Q: The target is the GRAM domain-containing protein from a Thermoplasmata archaeon: MDEFVLWEGKANLKMGIVKIAGELTITNKKLSFKSLSKEIEIKMRDIIRVEIVKKIIKRIKIETANQQYLFFVPRPENVFSLIKNFAGKKEGL

The starting minibinder is: EKELLEILSLDDNEDLTPEEIADLIKRLKKAEENEDLNIVMKAFRKIAKLFRRLFAGVSTSEAKARMAKSGVSPDDFDDLEDWIDDDDEDFLNQ

Predicted structure:
């Protein structure tokens, strides 16, 4: 199955104490976050859990075996649903 | 949109009460749903700066207790505290 873009837009990424503004691209196969200082790729098949965290600013928590990622995005419920549909699935589903 | 611009117009040196900070947080939470991410994150950082001024010289546990009385949960307090670092090279300002 070919890769196609589901969503693209501005995002803020938090990984522990690291806070970075950049651009997030979500495809059926991965999340790709790009900033001036970092490029991060998270394969959908590697995602163990995705949840929406409702603190002062809503954010999407992505859990993999090695790392947790917090993504701040516009209208996070829509983006969460897109990720949920593909998280944990093998390439080609 | 209008409420976030009001927050951003506040002086970084303004002395706010715990109740006023709690009100700003409530306004931000309501506005988040319809506003640009950059503006939302800038307003959040402004609130965090004003929050830091309020508790200069006060222990974290005492600050948490005072903010809880004003309606700010410990989770929201920790969220604010996490964002009060002096990180002025925020890409959101670009």
């Amino acid at each position: 199955m070919d890769e196609f873009v589901l969503w693209e837009g501005k995002a803020n990424l938090k990984m522990g104490i690291v806070k970075i503004a950049g651009e997030l691209t979500i495809t059926n196969k991965k999340l790709s976050f790009k900033s001036l200082s970092k490029e991060i790729e998270i394969k959908m098949r590697d995602i163990i859990r995705v949840e929406i965290v409702k603190k002062i600013i809503k954010r999407i928590k992505i859990e993999t075996a090695n790392q947790q990622y917090l993504f701040f995005v516009p209208r996070p419920e829509n983006v969460f649903s897109l990720i949920k549909n593909f998280a944990g699935k093998k390439e080609g589903l | 949109e209008k409420e976030l611009l009001e927050i951003l117009s506040l002086d970084d040196n303004e002395d706010l009460t715990p109740e006023e900070i709690a009100d700003l947080i409530k306004r931000l939470k309501k506005a988040e749903e319809n506003e640009d991410l950059n503006i939302v994150m800038k307003a959040f950082r402004k609130i965090a700066k004003l929050f830091r001024r309020l508790f200069a010289g006060v222990s974290t546990s005492e600050a948490k207790a005072r903010m809880a009385k004003s309606g700010v949960s410990p989770d929201d307090f920790d969220d604010l505290e996490d964002w009060i670092d002096d990180d002025d090279e925020d890409f959101l300002n670009q």

A: All structures and shifts in binding described here are computed predictions, not measurements.

Q: Give me a call on p.Glu32Gln + p.Trp83Tyr: keep, cut, or indifferent?

A: Keep; predicted binding improves, and this becomes the parent sequence. In binder helix 2, Gln32 retains glutamate's contacts with target Ile57 and the Lys58 backbone, and adds a hydrogen bond to the target's Ile56 backbone, plausibly because an amide can donate as well as accept. In helix 5, Tyr83 still meets target Lys19 but leaves Phe72. Either change could be responsible.

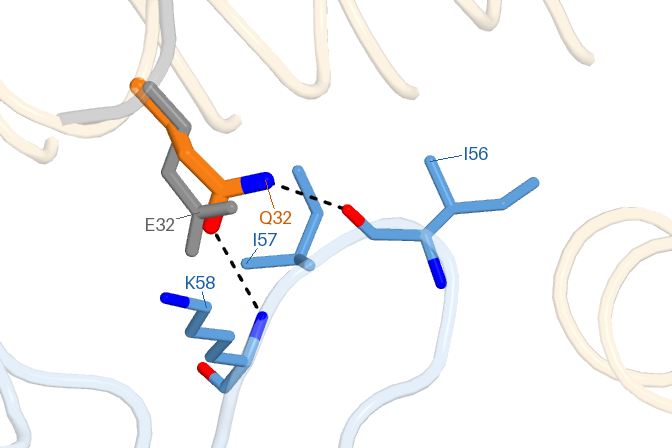
p.Glu32Gln beside target Ile56, Ile57 and Lys58, with the old side chain gray, the new one orange and target residues blue. These views use one predicted model apiece and draw its polar contacts as dashes; the description keeps to bonds found in a majority of the models.

Q: Could p.Met41Trp + p.Asp76Met + p.Asn93Thr cost the binder some of its grip?

A: Yes, the modelled grip loosens, so the parent stays. Trp41 in helix 3 reaches target Ile57 as well as Phe72, Met76 touches target Ile56 as aspartate did, and Thr93 finds target Lys10. But the binder shifts, parting its Gln32 from target Ile57 and its Leu37 from target Ala11. The bulky tryptophan may displace its neighbours.

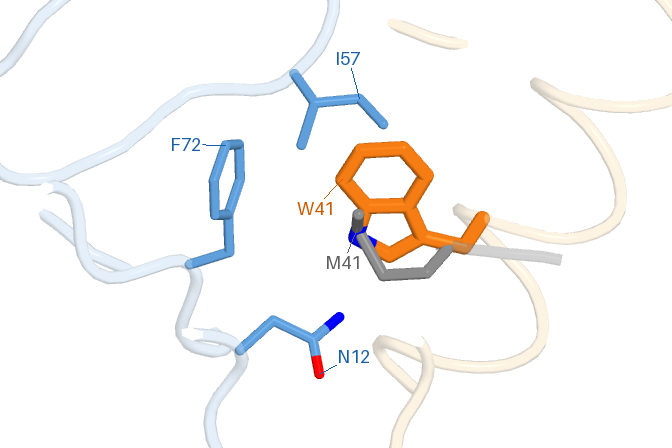
p.Met41Trp with target Asn12, Ile57 and Phe72.

Q: Would p.Glu33Asp + p.Glu81Val bind weaker than the parent sequence, or stronger?

A: Stronger, by prediction, and both changes carry forward. Asp33 in helix 2 keeps the salt bridge to target Lys58 and adds a backbone hydrogen bond with Arg75, though it remains near the target's like-charged Glu77. Binder Gln32 also settles against target Lys58. Position 81 has no lasting contact either way, so the shorter acid is the likelier contributor.

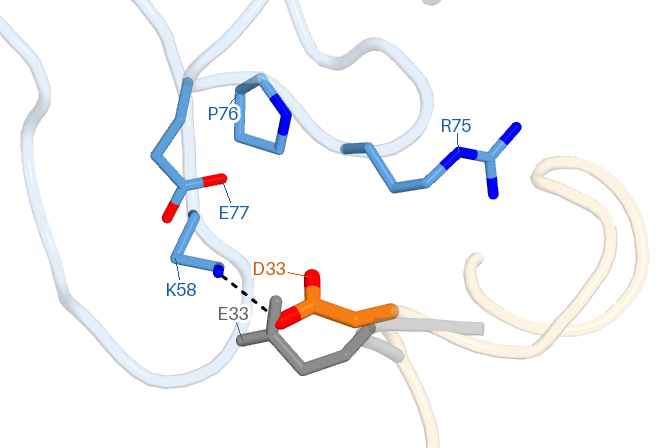
p.Glu33Asp with target Lys58, Arg75, Pro76 and Glu77.

Q: Is binding impaired by p.Asp33Leu + p.Tyr83Trp?

A: Yes, severely in the prediction, so both are dropped. Leu33 loses the salt bridge to target Lys58 and only grazes Arg75, while Trp83 trades target Lys14 for Phe72. Removing an acid from between basic target residues probably hurts, though the tryptophan may share the blame.

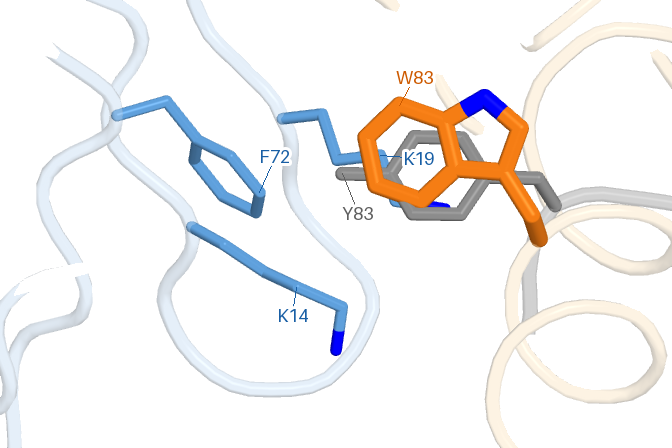
p.Tyr83Trp with target Lys14, Lys19 and Phe72.

Q: Keep, cut, or indifferent on p.Ile25Val + p.Asn93Tyr?

A: Indifferent; computed binding is about flat, and the parent stays. Valine in helix 2 still rests on target Ile56, so the smaller side chain seems sufficient. Position 93, in the binder's tail, merely goes from brushing target Leu36 to brushing Asn12.

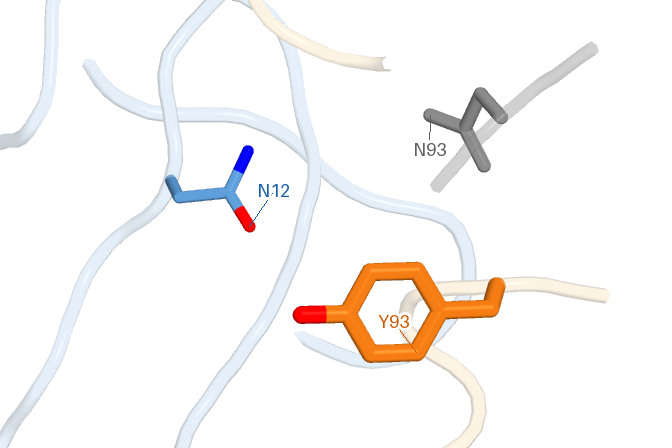
p.Asn93Tyr near target Asn12, with the old binder laid onto the new pose.

Q: Could p.Leu37Tyr + p.Gln94Tyr loosen the grip?

A: Yes, the predicted grip loosens sharply, and neither is kept. Leu37 in helix 3 nestles among target Lys10, Ala11, Phe72, Val73 and Pro74. Tyrosine hydrogen-bonds to target Asn12 and the Phe72 backbone but gives up Lys10 and Ala11, while binder Val40 and Met41 lose target Ile57 and Phe72, respectively. The ring is probably too large here. Position 94 stays marginal.

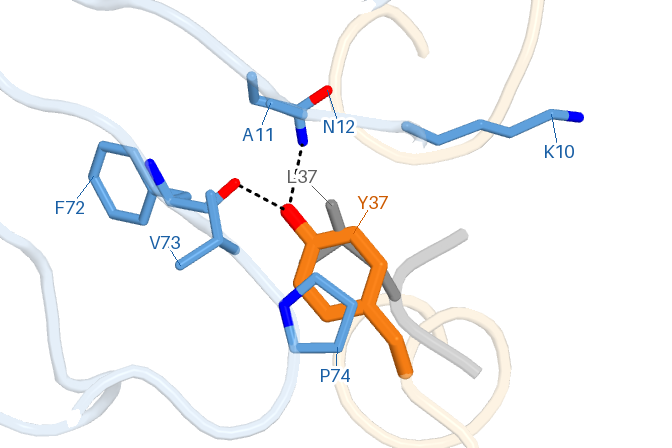
p.Leu37Tyr with target Lys10, Ala11, Asn12, Phe72, Val73 and Pro74.

Q: Weaker or stronger with p.Asp79Trp + p.Phe91Leu?

A: Much weaker, the prediction says, so the parent stands. Asp79 in helix 5 forms a salt bridge with target Arg59 and a hydrogen bond to the Ile56 backbone. Tryptophan lies against both residues but makes neither bond, and binder Leu80 comes off target Ile56. Position 91 gives up only a faint touch on target Ala21, which points toward the lost aspartate.

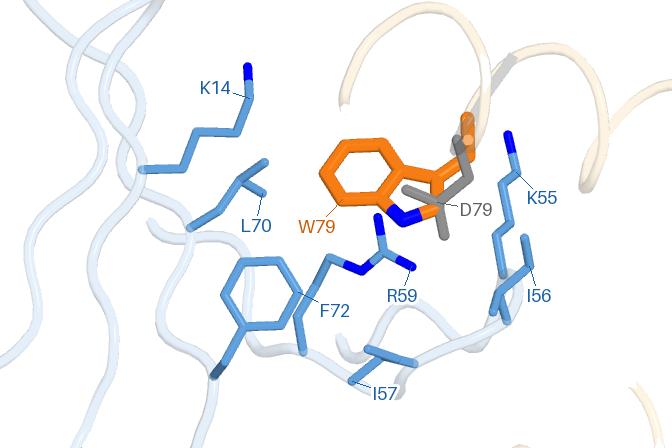
p.Asp79Trp with target Lys55, Ile56, Arg59 and Phe72.

Q: Does p.Glu14Ala + p.Val40Gln + p.Phe91Trp impair binding?

A: Yes, modelled binding is badly impaired, and the set is discarded. Val40 in helix 3 sits against target Ile57, which glutamine hardly reaches; a polar amide is probably a poor partner for that hydrophobic side chain. Trp91 gains target Asn12, binder Asp86 leaves target Lys19, and position 14 stays off the interface.

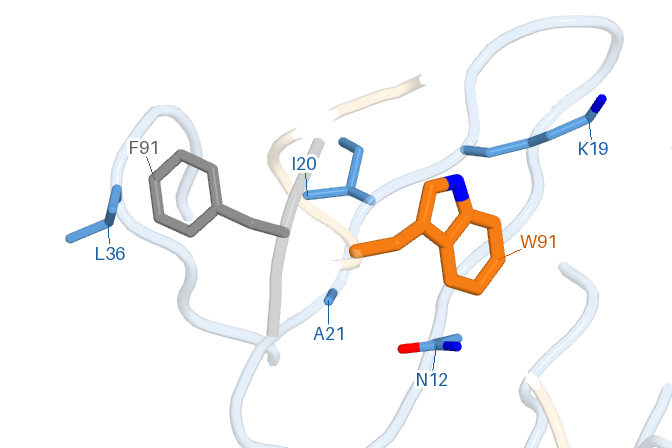
p.Phe91Trp with target Asn12, Lys19, Ile20, Ala21 and Leu36.

Q: What is your call on p.Phe44Leu + p.Asp79Asn?

A: Cut; predicted binding worsens greatly. Leu44 in helix 3 keeps phenylalanine's contacts with target Ile56 and Ile57. Asn79 reduces the salt bridge with target Arg59 to a neutral hydrogen bond and loses the bond to the Ile56 backbone. Together with the tryptophan result, this suggests that position 79 needs its charge.

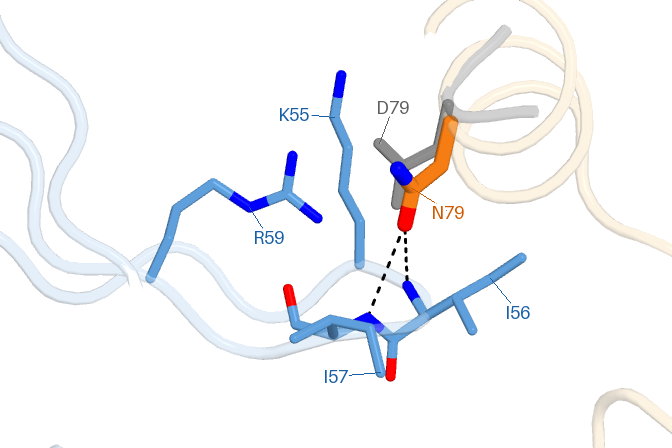
p.Asp79Asn with target Lys55, Ile56, Ile57 and Arg59.

Q: Could p.Lys26Asn + p.Val40Gln + p.Asp82Glu cost some grip?

A: Yes, a great deal in the model, so the parent remains. Gln40 again scarcely meets target Ile57. Glu82 in helix 5 abandons target Lys14 and Lys19 for a salt bridge with Lys55, while binder Asp33 loses its bridge to target Lys58. Position 26 makes no lasting contact. The new ion pair apparently cannot offset the losses.

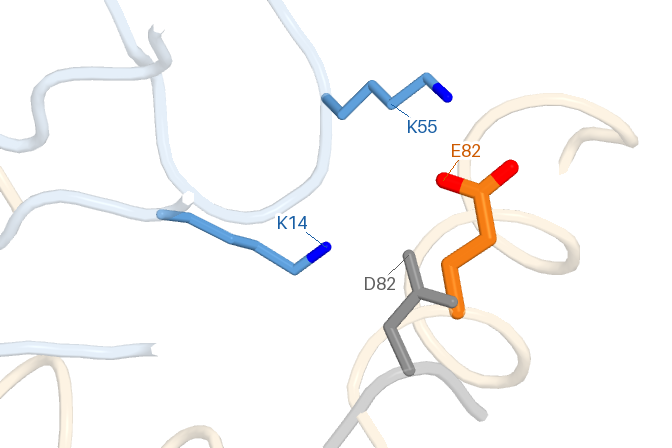
p.Asp82Glu with target Lys14 and Lys55.

Q: Would p.Phe44Ile + p.Phe91Leu bind weaker or stronger?

A: Probably neither; the predictions are roughly equal, and the parent stays. Ile44 still covers target Ile56 and Ile57, so an aromatic ring seems unnecessary there. Leu91 sheds the faint contact with target Ala21 at little apparent cost, strengthening the case against the earlier changes to binder Asp79.

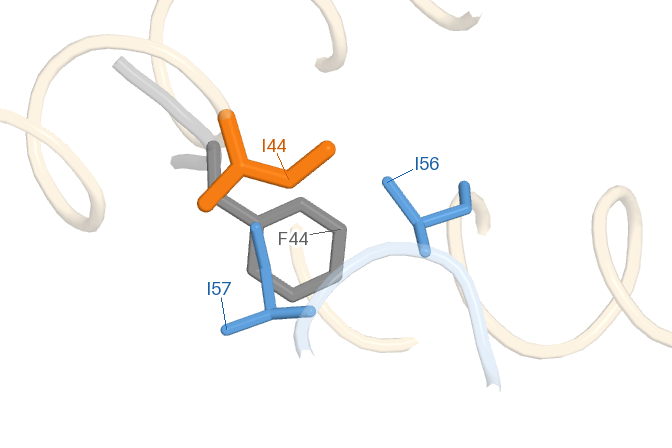
p.Phe44Ile with target Ile56 and Ile57.

Q: Is binding impaired by p.Asp90Ser + p.Phe91Leu?

A: No, it's predicted to be preserved, though neither change is adopted. Ser90 lets go of target Ile20, Leu91 has no stable partner, and binder Leu28 picks up target Ile56. This stretch of the tail seems to contribute little as it stands.

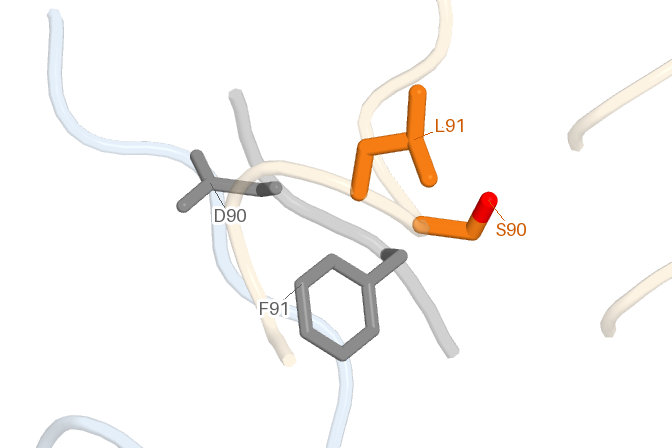
p.Asp90Ser + p.Phe91Leu, with the old binder laid onto the new pose and no target residue near enough to draw.

Q: Keep, cut, or indifferent on p.Leu28Met + p.Leu37Asn + p.Leu92Arg?

A: Cut; computed binding falls steeply. Met28 touches target Ile57 as leucine did, and position 92 stays clear of the target. Asn37 hydrogen-bonds to the target's Phe72 backbone, but of leucine's packing partners only Pro74 remains. As with tyrosine, a hydrogen bond seems a poor exchange for a snug hydrophobic fit.

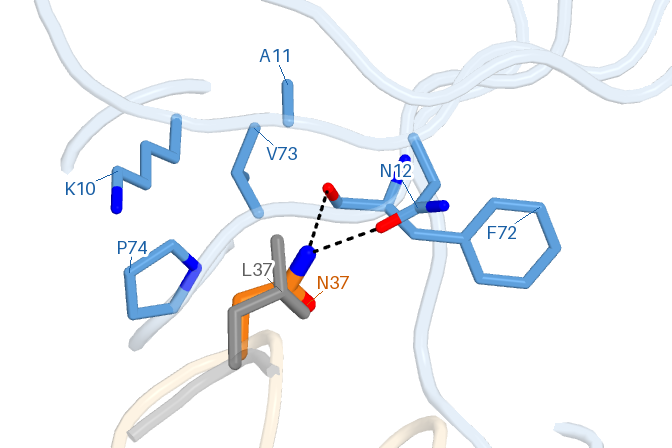
p.Leu37Asn with target Lys10, Ala11, Asn12, Phe72, Val73 and Pro74.

Q: Could p.Leu80Lys + p.Leu92Ile + p.Asn93Tyr weaken the hold?

A: Yes, the predicted hold weakens drastically, and all are dropped. Lys80 in helix 5 loses leucine's contact with target Ile56. The binder repositions: its Lys29 and Gln32 also leave that isoleucine, and its Asp33 parts from target Lys58. Neither Ile92 nor Tyr93 engages the target, so a charge at a hydrophobic contact is the likeliest cause.

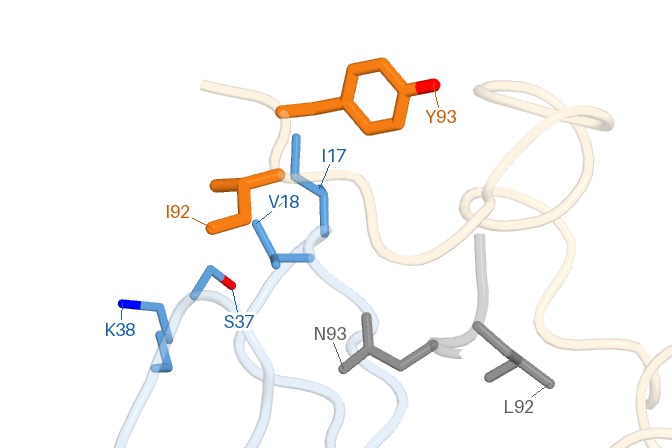
p.Asn93Tyr + p.Leu92Ile near target Ile17, Val18, Ser37 and Lys38, with the old binder laid onto the new pose.

Q: Would p.Ala31Glu + p.Phe91Trp + p.Leu92Trp be weaker than the parent sequence, or stronger?

A: Stronger, the model indicates, making this the new parent. Where phenylalanine only skimmed target Ala21, Trp91 spreads over Asn12, Leu13, Lys19, Ile20 and Phe72, with a backbone hydrogen bond to Asn12. That appears to outweigh binder Leu28 and Gln32 leaving target Ile57, and binder Met41 leaving target Phe72. Glu31 and Trp92 make no lasting contact but may help indirectly, since Trp91 packed only against target Asn12 in its earlier, unfavorable combination.

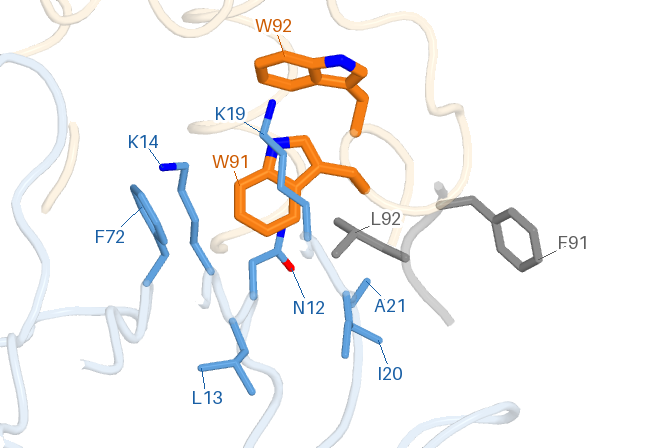
p.Phe91Trp + p.Leu92Trp with target Asn12, Leu13, Lys19, Ile20 and Phe72.

Q: Is binding impaired by p.Asp15Ile + p.Val40Gln?

A: Yes, predicted binding is impaired, and the parent stays. Loop position 15 remains off the interface, while Gln40 once more pulls back from target Ile57 and binder Asp33 loses target Arg75. Every combination containing Gln40 fares worse, which implicates it, although it never appears alone.

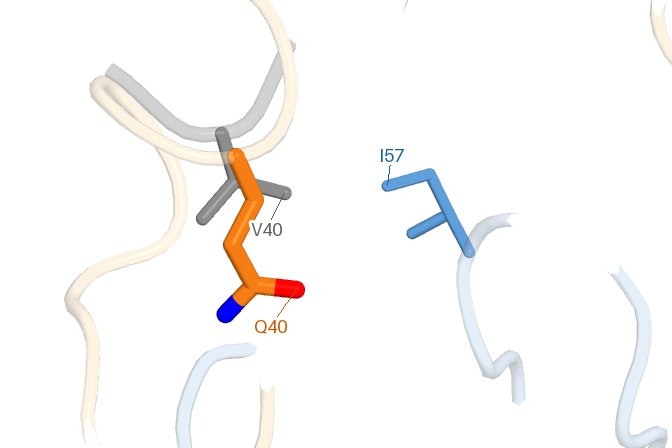
p.Val40Gln with target Ile57.

Q: Which design comes out best?

A: The one carrying p.Ala31Glu + p.Glu32Gln + p.Glu33Asp + p.Glu81Val + p.Trp83Tyr + p.Phe91Trp + p.Leu92Trp. It is predicted to bind far better than the start, with a confidently modelled interface.

Its sequence is: EKELLEILSLDDNEDLTPEEIADLIKRLKKEQDNEDLNIVMKAFRKIAKLFRRLFAGVSTSEAKARMAKSGVSPDDFDDLVDYIDDDDEDWWNQ

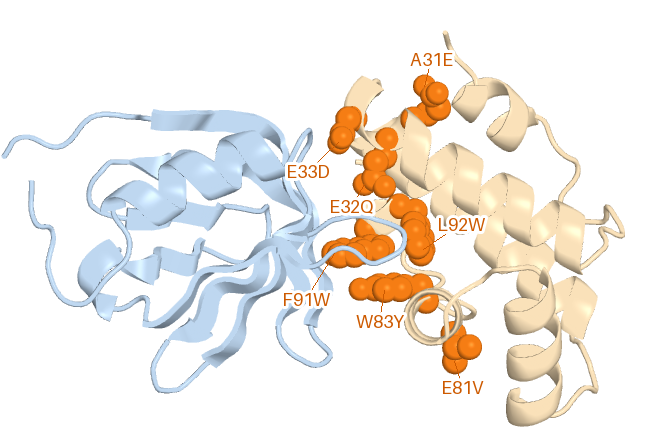
The whole final complex, with the target pale blue, the binder pale orange and side chains that differ from the start as orange spheres.

Q: What does this target want from a binder?

A: The predictions favor hydrophobic cover for the target's Ile56 and Ile57 loop, supplied by binder Ile25, Leu28, Val40, Phe44 and Leu80, with some latitude in size at 25 and 44. They also favor leucine at binder position 37, against target Ala11 and Phe72 through Pro74.

Around that core, they favor binder Asp79 paired with target Arg59, Asp33 paired with target Lys58, and Gln32 bonding to the target loop's backbone. Binder Tyr83 lies along target Lys14 and Lys19, and Trp91, in the company of Glu31 and Trp92, extends the interface across the target strands bearing Asn12 and Ile20.

They disfavor combinations that put polar side chains at binder positions 37, 40 or 80, add bulk at 37 or 41, or remove the acid at 33 or 79. A new hydrogen bond or salt bridge is not expected to help if it costs the packing already there.